Replacements in an antibody Fv against a flagellar FlbD family protein

A lysine projected from a helix of the target, a flagellar FlbD family protein from Actinomycetota, with an aspartate one turn before it and a histidine one turn after. The site also took in threonine-rich strands and loops bearing an arginine, an asparagine and a glutamate.

Target sequence: MITVTRRNGTTFALNPDLIERVEATPDTVVTLVSGTKYVVAESVDDIVAKVCHFRAAVLTASTSPHAAPAPPVRLHSISTTTER

Starting antibody Fv: VH: EVQLQESGPSLVKPSQTLSLTCSVTGDSVTSGLWSWIRKFPGNKLEYMGYISPEGNTNYHPSLKSRISITRDTSKNQYYLQLNSVTTEDTATYYCARLLYEYWGQGTSVTVSS VL: DIVLTQSPATLSVTPGDSVSLSCRASQSVFDQLHWYQQKSHESPRLLIKYTFMLNSGIPSRFSGSGSGTDFTLSINSVETEDFGMYFCQQNYDQSYTFGGGTKLEIK

Computed backbone of the complex, before any changes:
Amino acid sequence: MITVTRRNGTTFALNPDLIERVEATPDTVVTLVSGTKYVVAESVDDIVAKVCHFRAAVLTASTSPHAAPAPPVRLHSISTTTER
Amino acid sequence: EVQLQESGPSLVKPSQTLSLTCSVTGDSVTSGLWSWIRKFPGNKLEYMGYISPEGNTNYHPSLKSRISITRDTSKNQYYLQLNSVTTEDTATYYCARLLYEYWGQGTSVTVSS
Amino acid sequence: DIVLTQSPATLSVTPGDSVSLSCRASQSVFDQLHWYQQKSHESPRLLIKYTFMLNSGIPSRFSGSGSGTDFTLSINSVETEDFGMYFCQQNYDQSYTFGGGTKLEIK
Repeated sequence: MITVTRRNGTTFALNPDLIERVEATPDTVVTLVSGTKYVVAESVDDIVAKVCHFRAAVLTASTSPHAAPAPPVRLHSISTTTER
Repeated sequence: EVQLQESGPSLVKPSQTLSLTCSVTGDSVTSGLWSWIRKFPGNKLEYMGYISPEGNTNYHPSLKSRISITRDTSKNQYYLQLNSVTTEDTATYYCARLLYEYWGQGTSVTVSS
Repeated sequence: DIVLTQSPATLSVTPGDSVSLSCRASQSVFDQLHWYQQKSHESPRLLIKYTFMLNSGIPSRFSGSGSGTDFTLSINSVETEDFGMYFCQQNYDQSYTFGGGTKLEIK
């Protein structure tokens, strides 16, 4: 999970695996694979850095001794909404 | 380049209202989270509040009963009002854009009889 | 309110030393912790955002690490221009709390 800040200043955790694209228009808009869009206070570069840092942390953890098979990945559909 | 400049009185009497102005150039007061922060004697910083692009405000709970942040989009300015001041409100006041990448130079305010 | 506790309160060093400044949060702030420098008679300057991201124009001798409740600002080979106050700040819960600061001074 990465944290992002809404345009109104409130924070939430976002699953970066669900991000389709991030663009500035001129506000930063995070578009999910579901079509859901969030306007966030972070810059595009900040979001990219957060995702890279998250992926690096996952990779570091994956070098630990193996225990059990990884659980299956699940994708969840959500209604397309504009969230404030 | 974005610039912020604080203005207002340097001396306020106890029980009065402190009123400050932040003049913004290089960006719109409707494009971000425009905040007030103060530094007390002894180098302690306190977040006071912000105004959002939609005009909604968030205030630090310790100030909620006495603080008001407003703006004038035609002048590209935003304002602090702090009611019922005491000597404990003596500080340097900064305007800043969240995430605090842009700060004004600060204005010193003394609350004294 | 989320309380941020910085330690030490004062750190006296010789230019060229490497140092670490601590910030501890009373509850998890995830990566929502930022580091500021303030020199005498100047406005605060953002050094590190979101725990680890070096702000534009900040020398690479500054770095940040940590997560959750325990955070560190590191300065590799302190220069004379680095002396001043250092503050951590969180924006997780909208109280936007600052730490009490660490003074970095010449020994």

Nothing was measured in the lab; structures and outcomes alike were computed predictions. Binder residues carry the prefix H: for the heavy chain or L: for the light chain, and residues without a prefix belong to the target. Numbering is sequential along each chain and follows no antibody scheme. Each candidate was made from the running best, initially the starting design.

The first candidate changed Q to M at position L:32, in CDR-L1, where the glutamine lay against T3 and T11 and hydrogen-bonded to both. The variant was predicted to bind far less strongly than the running best. It could not be placed reliably on the target, so its contacts were unknown. Methionine has similar length but no amide, and probably left the threonine hydroxyls without a partner.

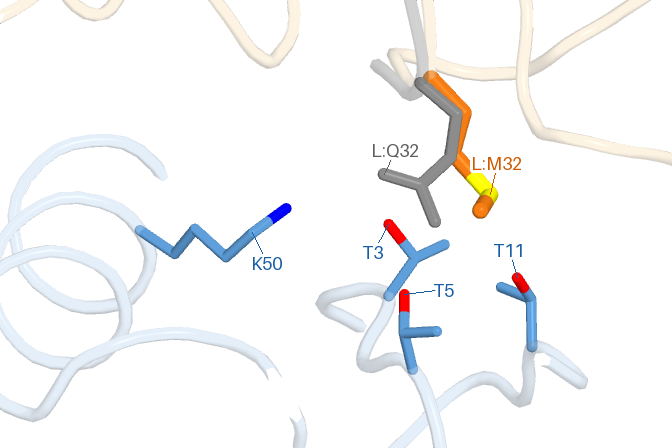
Q to M at L:32, overlaid on the earlier pose, with the old side chain gray, the new one orange, and target T3, T5, T11 and K50 blue. Each close-up shows one of several predicted models, with close polar atoms joined by dashes; the discussion ignores those that don't recur across predictions.

Y to K at position H:50, in CDR-H2, replaced a tyrosine that rested on N8 and hydrogen-bonded to its backbone. Predicted binding stayed level, and the running best was retained. The lysine only grazed N8 and G9, suggesting that the tyrosine's contacts added little.

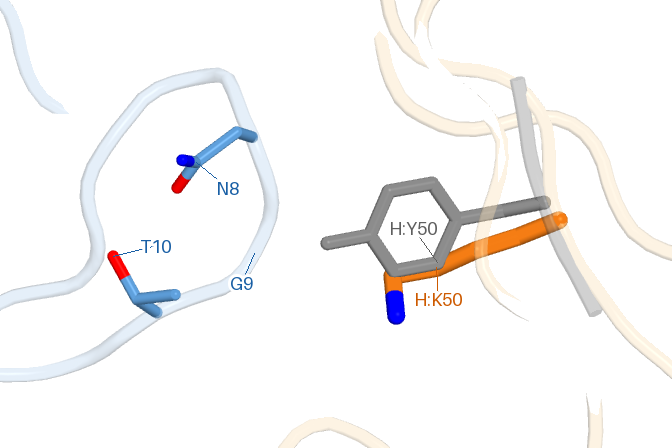
Y to K at H:50, beside target N8, G9 and T10.

F to S at position L:30, in CDR-L1, removed a ring that leaned on T3. Set against the running best, the variant showed superior predicted binding, and the serine was carried forward. L:S30 hydrogen-bonded to T3, while L:D31 gave up its own bond to that residue. L:Q32 gained a hydrogen bond to K50, L:Y50 settled against D46, and L:Y92 against T3. A small hydroxyl side chain probably suited the threonine better and let its neighbours fit more closely.

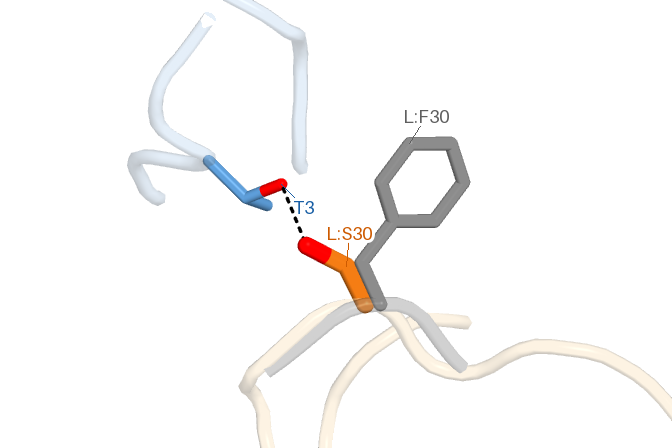
F to S at L:30, beside target T3.

The next candidate combined S to H at position L:30 with Y to F at position L:50, in CDR-L2. The serine had bonded to T3, and the tyrosine had hydrogen-bonded to E42 while lying against E42, D46 and K50. Under these replacements, the modelled interface became weaker. The histidine hardly reached T3, and the phenylalanine kept the packing without the bond to E42. Either lost hydrogen bond could have been responsible.

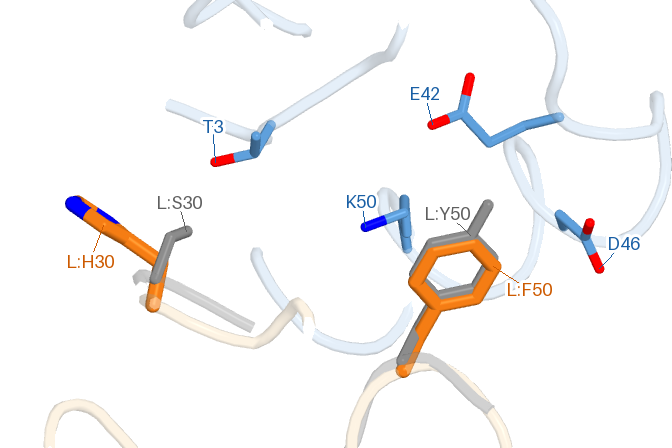
Y to F at L:50 and S to H at L:30, with target T3, E42, D46 and K50.

F to H at position L:52, in CDR-L2, came with Y to L at position L:92, in CDR-L3. The phenylalanine had rested on target H53; the tyrosine had touched T3 and bonded to T11 through its own backbone. The variant was expected to bind less tightly than the running best. L:H52 stayed against H53 and added a hydrogen bond, but L:L92 only brushed T3 and T11. L:Y50 also lost its bond to E42, and L:M53 its contact with K50. These losses apparently outweighed the new bond, though neither replacement could be blamed alone.

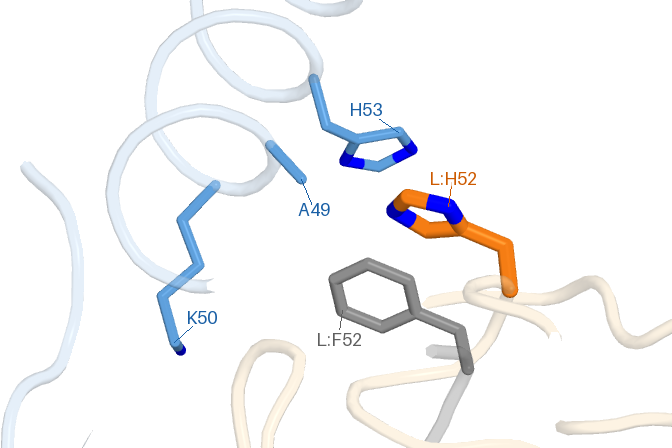
F to H at L:52, with target A49, K50 and H53.

Y to F at position H:50 took the hydroxyl from the tyrosine that touched N8 and bonded to its backbone. This variant was computed to bind about as strongly as the running best, and was not adopted. The phenylalanine made only glancing contact with N8 and G9, again implying that the bond was dispensable.

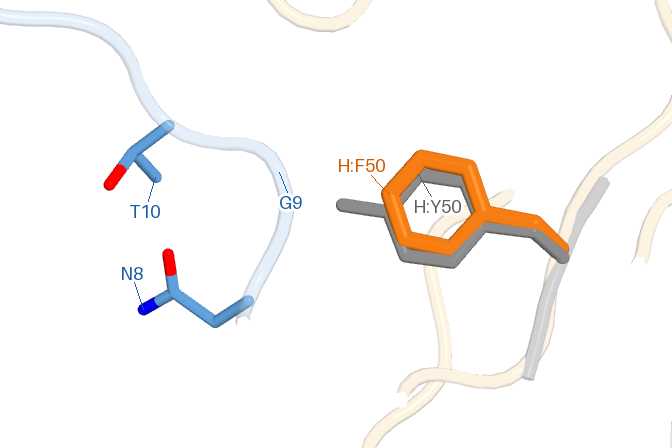
Y to F at H:50, near target N8, G9 and T10.

N to D at position L:91, in CDR-L3, altered an asparagine that lightly touched T5 and T11 in the running best. Predicted binding dropped steeply. No dependable pose emerged to explain why. Because the two side chains are nearly the same shape, the likely cause was the added negative charge or the loss of the amide's ability to donate hydrogen bonds.

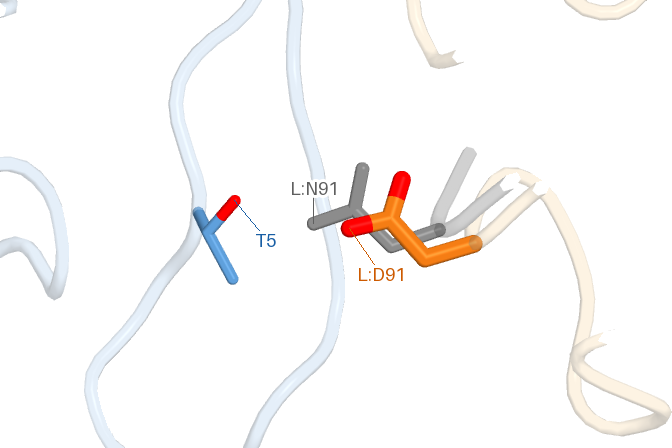
N to D at L:91, overlaid on the earlier pose, with target T5.

Y to K at position H:50 was then tried on the design carrying L:S30, again removing the tyrosine that lay on N8 and bonded to its backbone. Its predicted binding was indistinguishable from that of the running best, which stayed in place. The lysine skimmed N8 and G9, H:S52 gained contact with N8, and H:L33 lost contact with G9. The position seemed to tolerate quite different chemistry.

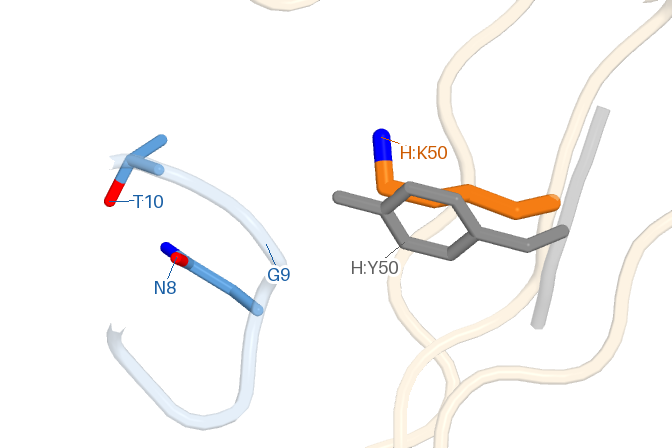
Y to K at H:50, with target N8, G9 and T10.

E to W at position H:54, in CDR-H2, replaced the glutamate that formed a salt bridge with R7. The modelled interface became much weaker. The tryptophan lay against R7 and N8, but a neutral ring was apparently a poor substitute for a negative charge opposite the arginine.

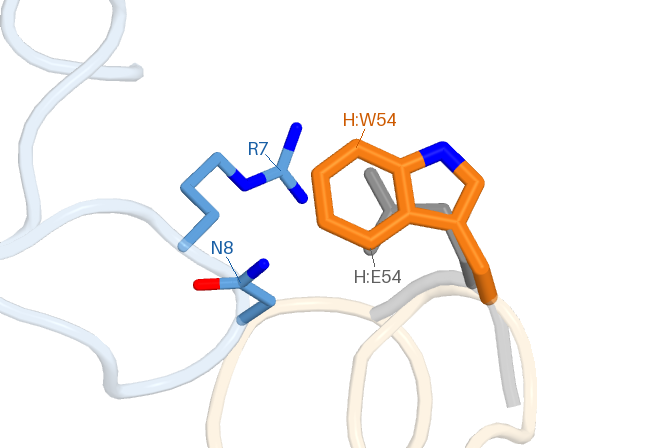
E to W at H:54, beside target R7 and N8.

Another candidate paired Y to P at position L:50 with Y to L at position L:92. L:Y50 had bonded to E42 and covered E42, D46 and K50, while L:Y92 had touched T3 and made a backbone bond to T11. The pair was expected to bind less tightly than the running best. The proline scarcely reached K50, the leucine kept only the backbone bond, and L:Q32 lost its bond to K50. Removing both rings probably left too little surface against the target, though their shares could not be separated.

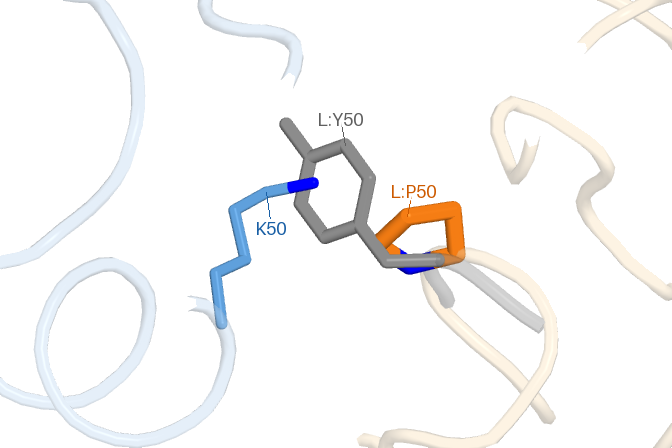
Y to P at L:50, with target K50 and the old binder overlaid on the new pose.

D to M at position L:31, in CDR-L1, replaced the aspartate that formed a salt bridge with K50. The variant was predicted to bind less strongly than the running best. The methionine touched H53 instead, and L:Y50 lost its bond to E42. Nonpolar contact with the histidine seemed unable to repay the loss of the charge pair.

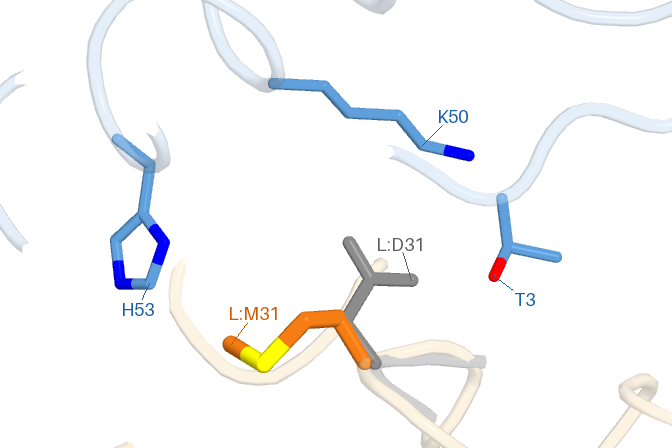
D to M at L:31, with target T3, K50 and H53.

E to Y at position H:54 exchanged the acidic partner of R7 for a phenol ring. Computed binding fell sharply. The tyrosine rested on R7 without a salt bridge. Taken with the tryptophan result, this suggested that the arginine needed an opposite charge more than an aromatic surface, although bulk may also have mattered.

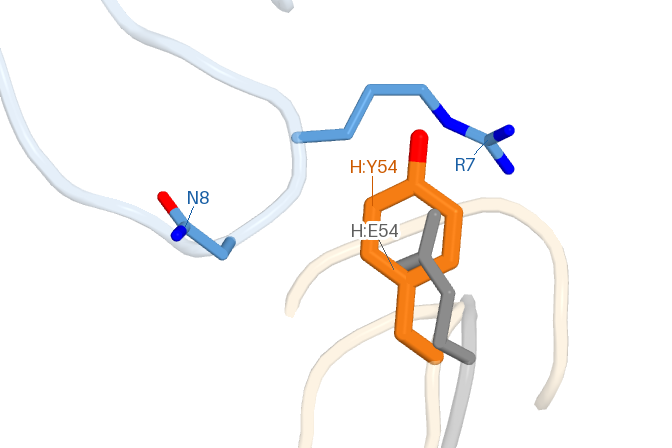
E to Y at H:54, beside target R7 and N8.

S to K at position H:52, in CDR-H2, lengthened a residue that only just reached R7 and N8. Compared with the running best, its predicted binding was far inferior. The lysine lay against N8, but H:L33 lost contact with G9 and L:Y50 lost its bond to E42. A long, positive side chain near R7 may have repelled the arginine or crowded the loop.

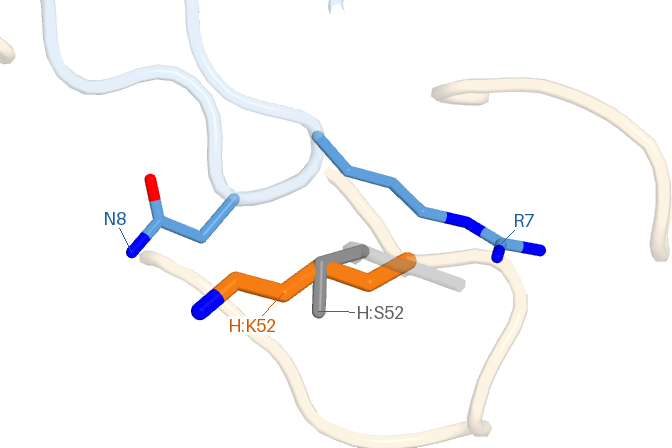
S to K at H:52, near target R7 and N8.

T to A at position L:51 came together with M to I at position L:53, both in CDR-L2. The threonine had no lasting contact with the target, while the methionine lay along the helix on D46, A49 and K50. The modelled interface became stronger, and this candidate became the running best. The alanine likewise made no lasting contact, and the isoleucine touched D46 and A49. L:F52 now reached K50, and the framework residue L:K49 pressed against its salt-bridge partner D46. The loop may have seated more snugly on the helix, but neither replacement was tested alone.

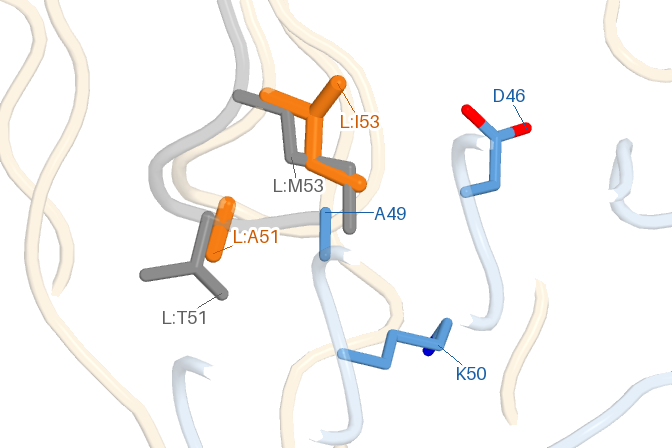
M to I at L:53 and T to A at L:51, with target D46, A49 and K50.

Y to R at position L:50 replaced the tyrosine that bonded to E42 and lay across E42, D46 and K50. The variant was expected to bind far less tightly than the running best. Its placement on the target was too uncertain to read contacts from. Despite the nearby acids, arginine may have suffered from the charge of K50, and it lacked the aromatic ring that had fitted there.

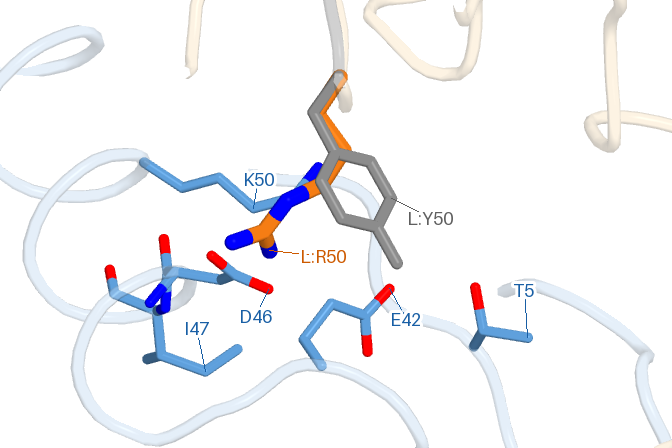
Y to R at L:50, overlaid on the earlier pose, with target T5, E42, D46, I47 and K50.

D to Y at position L:31 put a ring in place of the aspartate paired with K50. This candidate was predicted to bind much less strongly than the running best. The tyrosine lay against H53, and the binder shifted on the target. L:Q32 gained contact with T11 but lost its bond to K50, L:Y50 left D46, and L:Y92 left T3. As with methionine, the missing salt bridge was a likely cause, perhaps compounded by the ring's bulk.

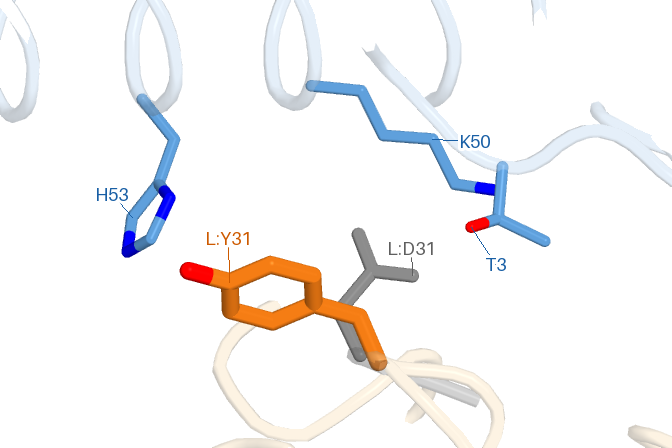
D to Y at L:31, with target T3, K50 and H53.

Q to S at position L:32 was combined with Y to L at position L:92. In the running best, the glutamine touched T3 and hydrogen-bonded to T5 and K50, while the tyrosine touched T3 and made its backbone bond to T11. Predicted binding dropped by a wide margin. The serine bonded only to T3, the leucine kept just the backbone bond, and L:Y50 lost contact with D46. Serine was probably too short to bridge strand and helix, though the missing ring could also have contributed.

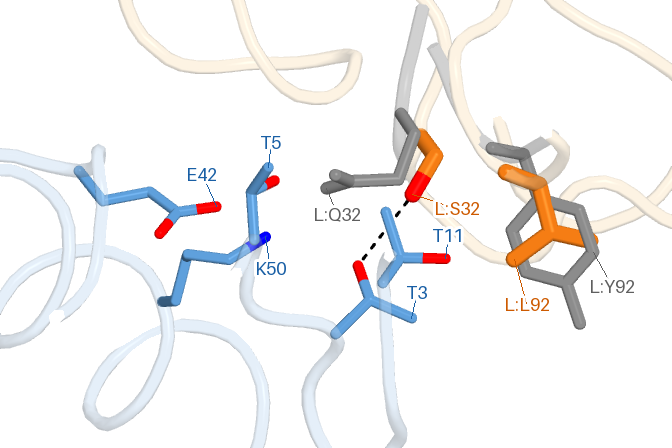
Q to S at L:32 and Y to L at L:92, with target T3, T5, T11, E42 and K50.

The best design overall carried F to S at position L:30, T to A at position L:51 and M to I at position L:53. It was predicted to bind far better than the starting design, with moderate confidence in the modelled interface.

Final design: VH: EVQLQESGPSLVKPSQTLSLTCSVTGDSVTSGLWSWIRKFPGNKLEYMGYISPEGNTNYHPSLKSRISITRDTSKNQYYLQLNSVTTEDTATYYCARLLYEYWGQGTSVTVSS VL: DIVLTQSPATLSVTPGDSVSLSCRASQSVSDQLHWYQQKSHESPRLLIKYAFILNSGIPSRFSGSGSGTDFTLSINSVETEDFGMYFCQQNYDQSYTFGGGTKLEIK

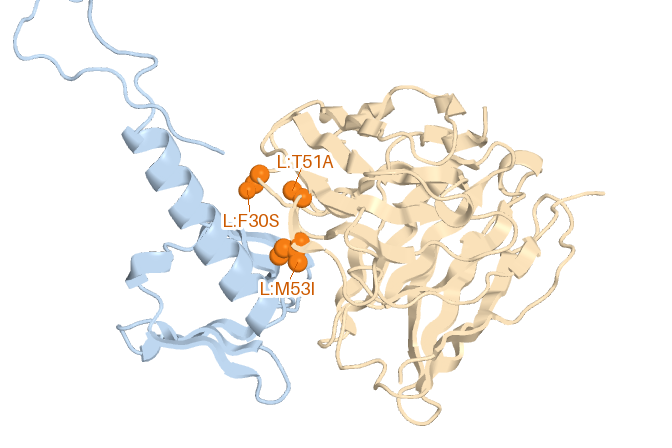
The whole final complex, with the target pale blue, the binder pale orange, and side chains that differ from the start as orange spheres.

The predictions favored acidic side chains opposite the target's positive charges: glutamate at H:54 for R7, and aspartate at L:31 for K50. Along the threonine-rich strands they favored neutral hydrogen-bonding groups, with a small serine at L:30 for T3, a glutamine at L:32 long enough to span T5 and K50, and an asparagine at L:91 for T5.

Against the helix, they favored tyrosine at L:50, with its ring on D46 and K50 and its hydroxyl toward E42. Phenylalanine at L:52, isoleucine at L:53 together with alanine at L:51, and tyrosine at L:92 over the strand residue T3 were also preferred, though only on the evidence of paired replacements. H:50 was permissive, accepting lysine or phenylalanine with little predicted change.

The changes to avoid, by these predictions, were trading a salt bridge for nonpolar or aromatic contact, removing the amide at L:32, and introducing lysine at H:52, arginine at L:50 or aspartate at L:91. Even positions that hardly touched the target could be sensitive to a charged replacement.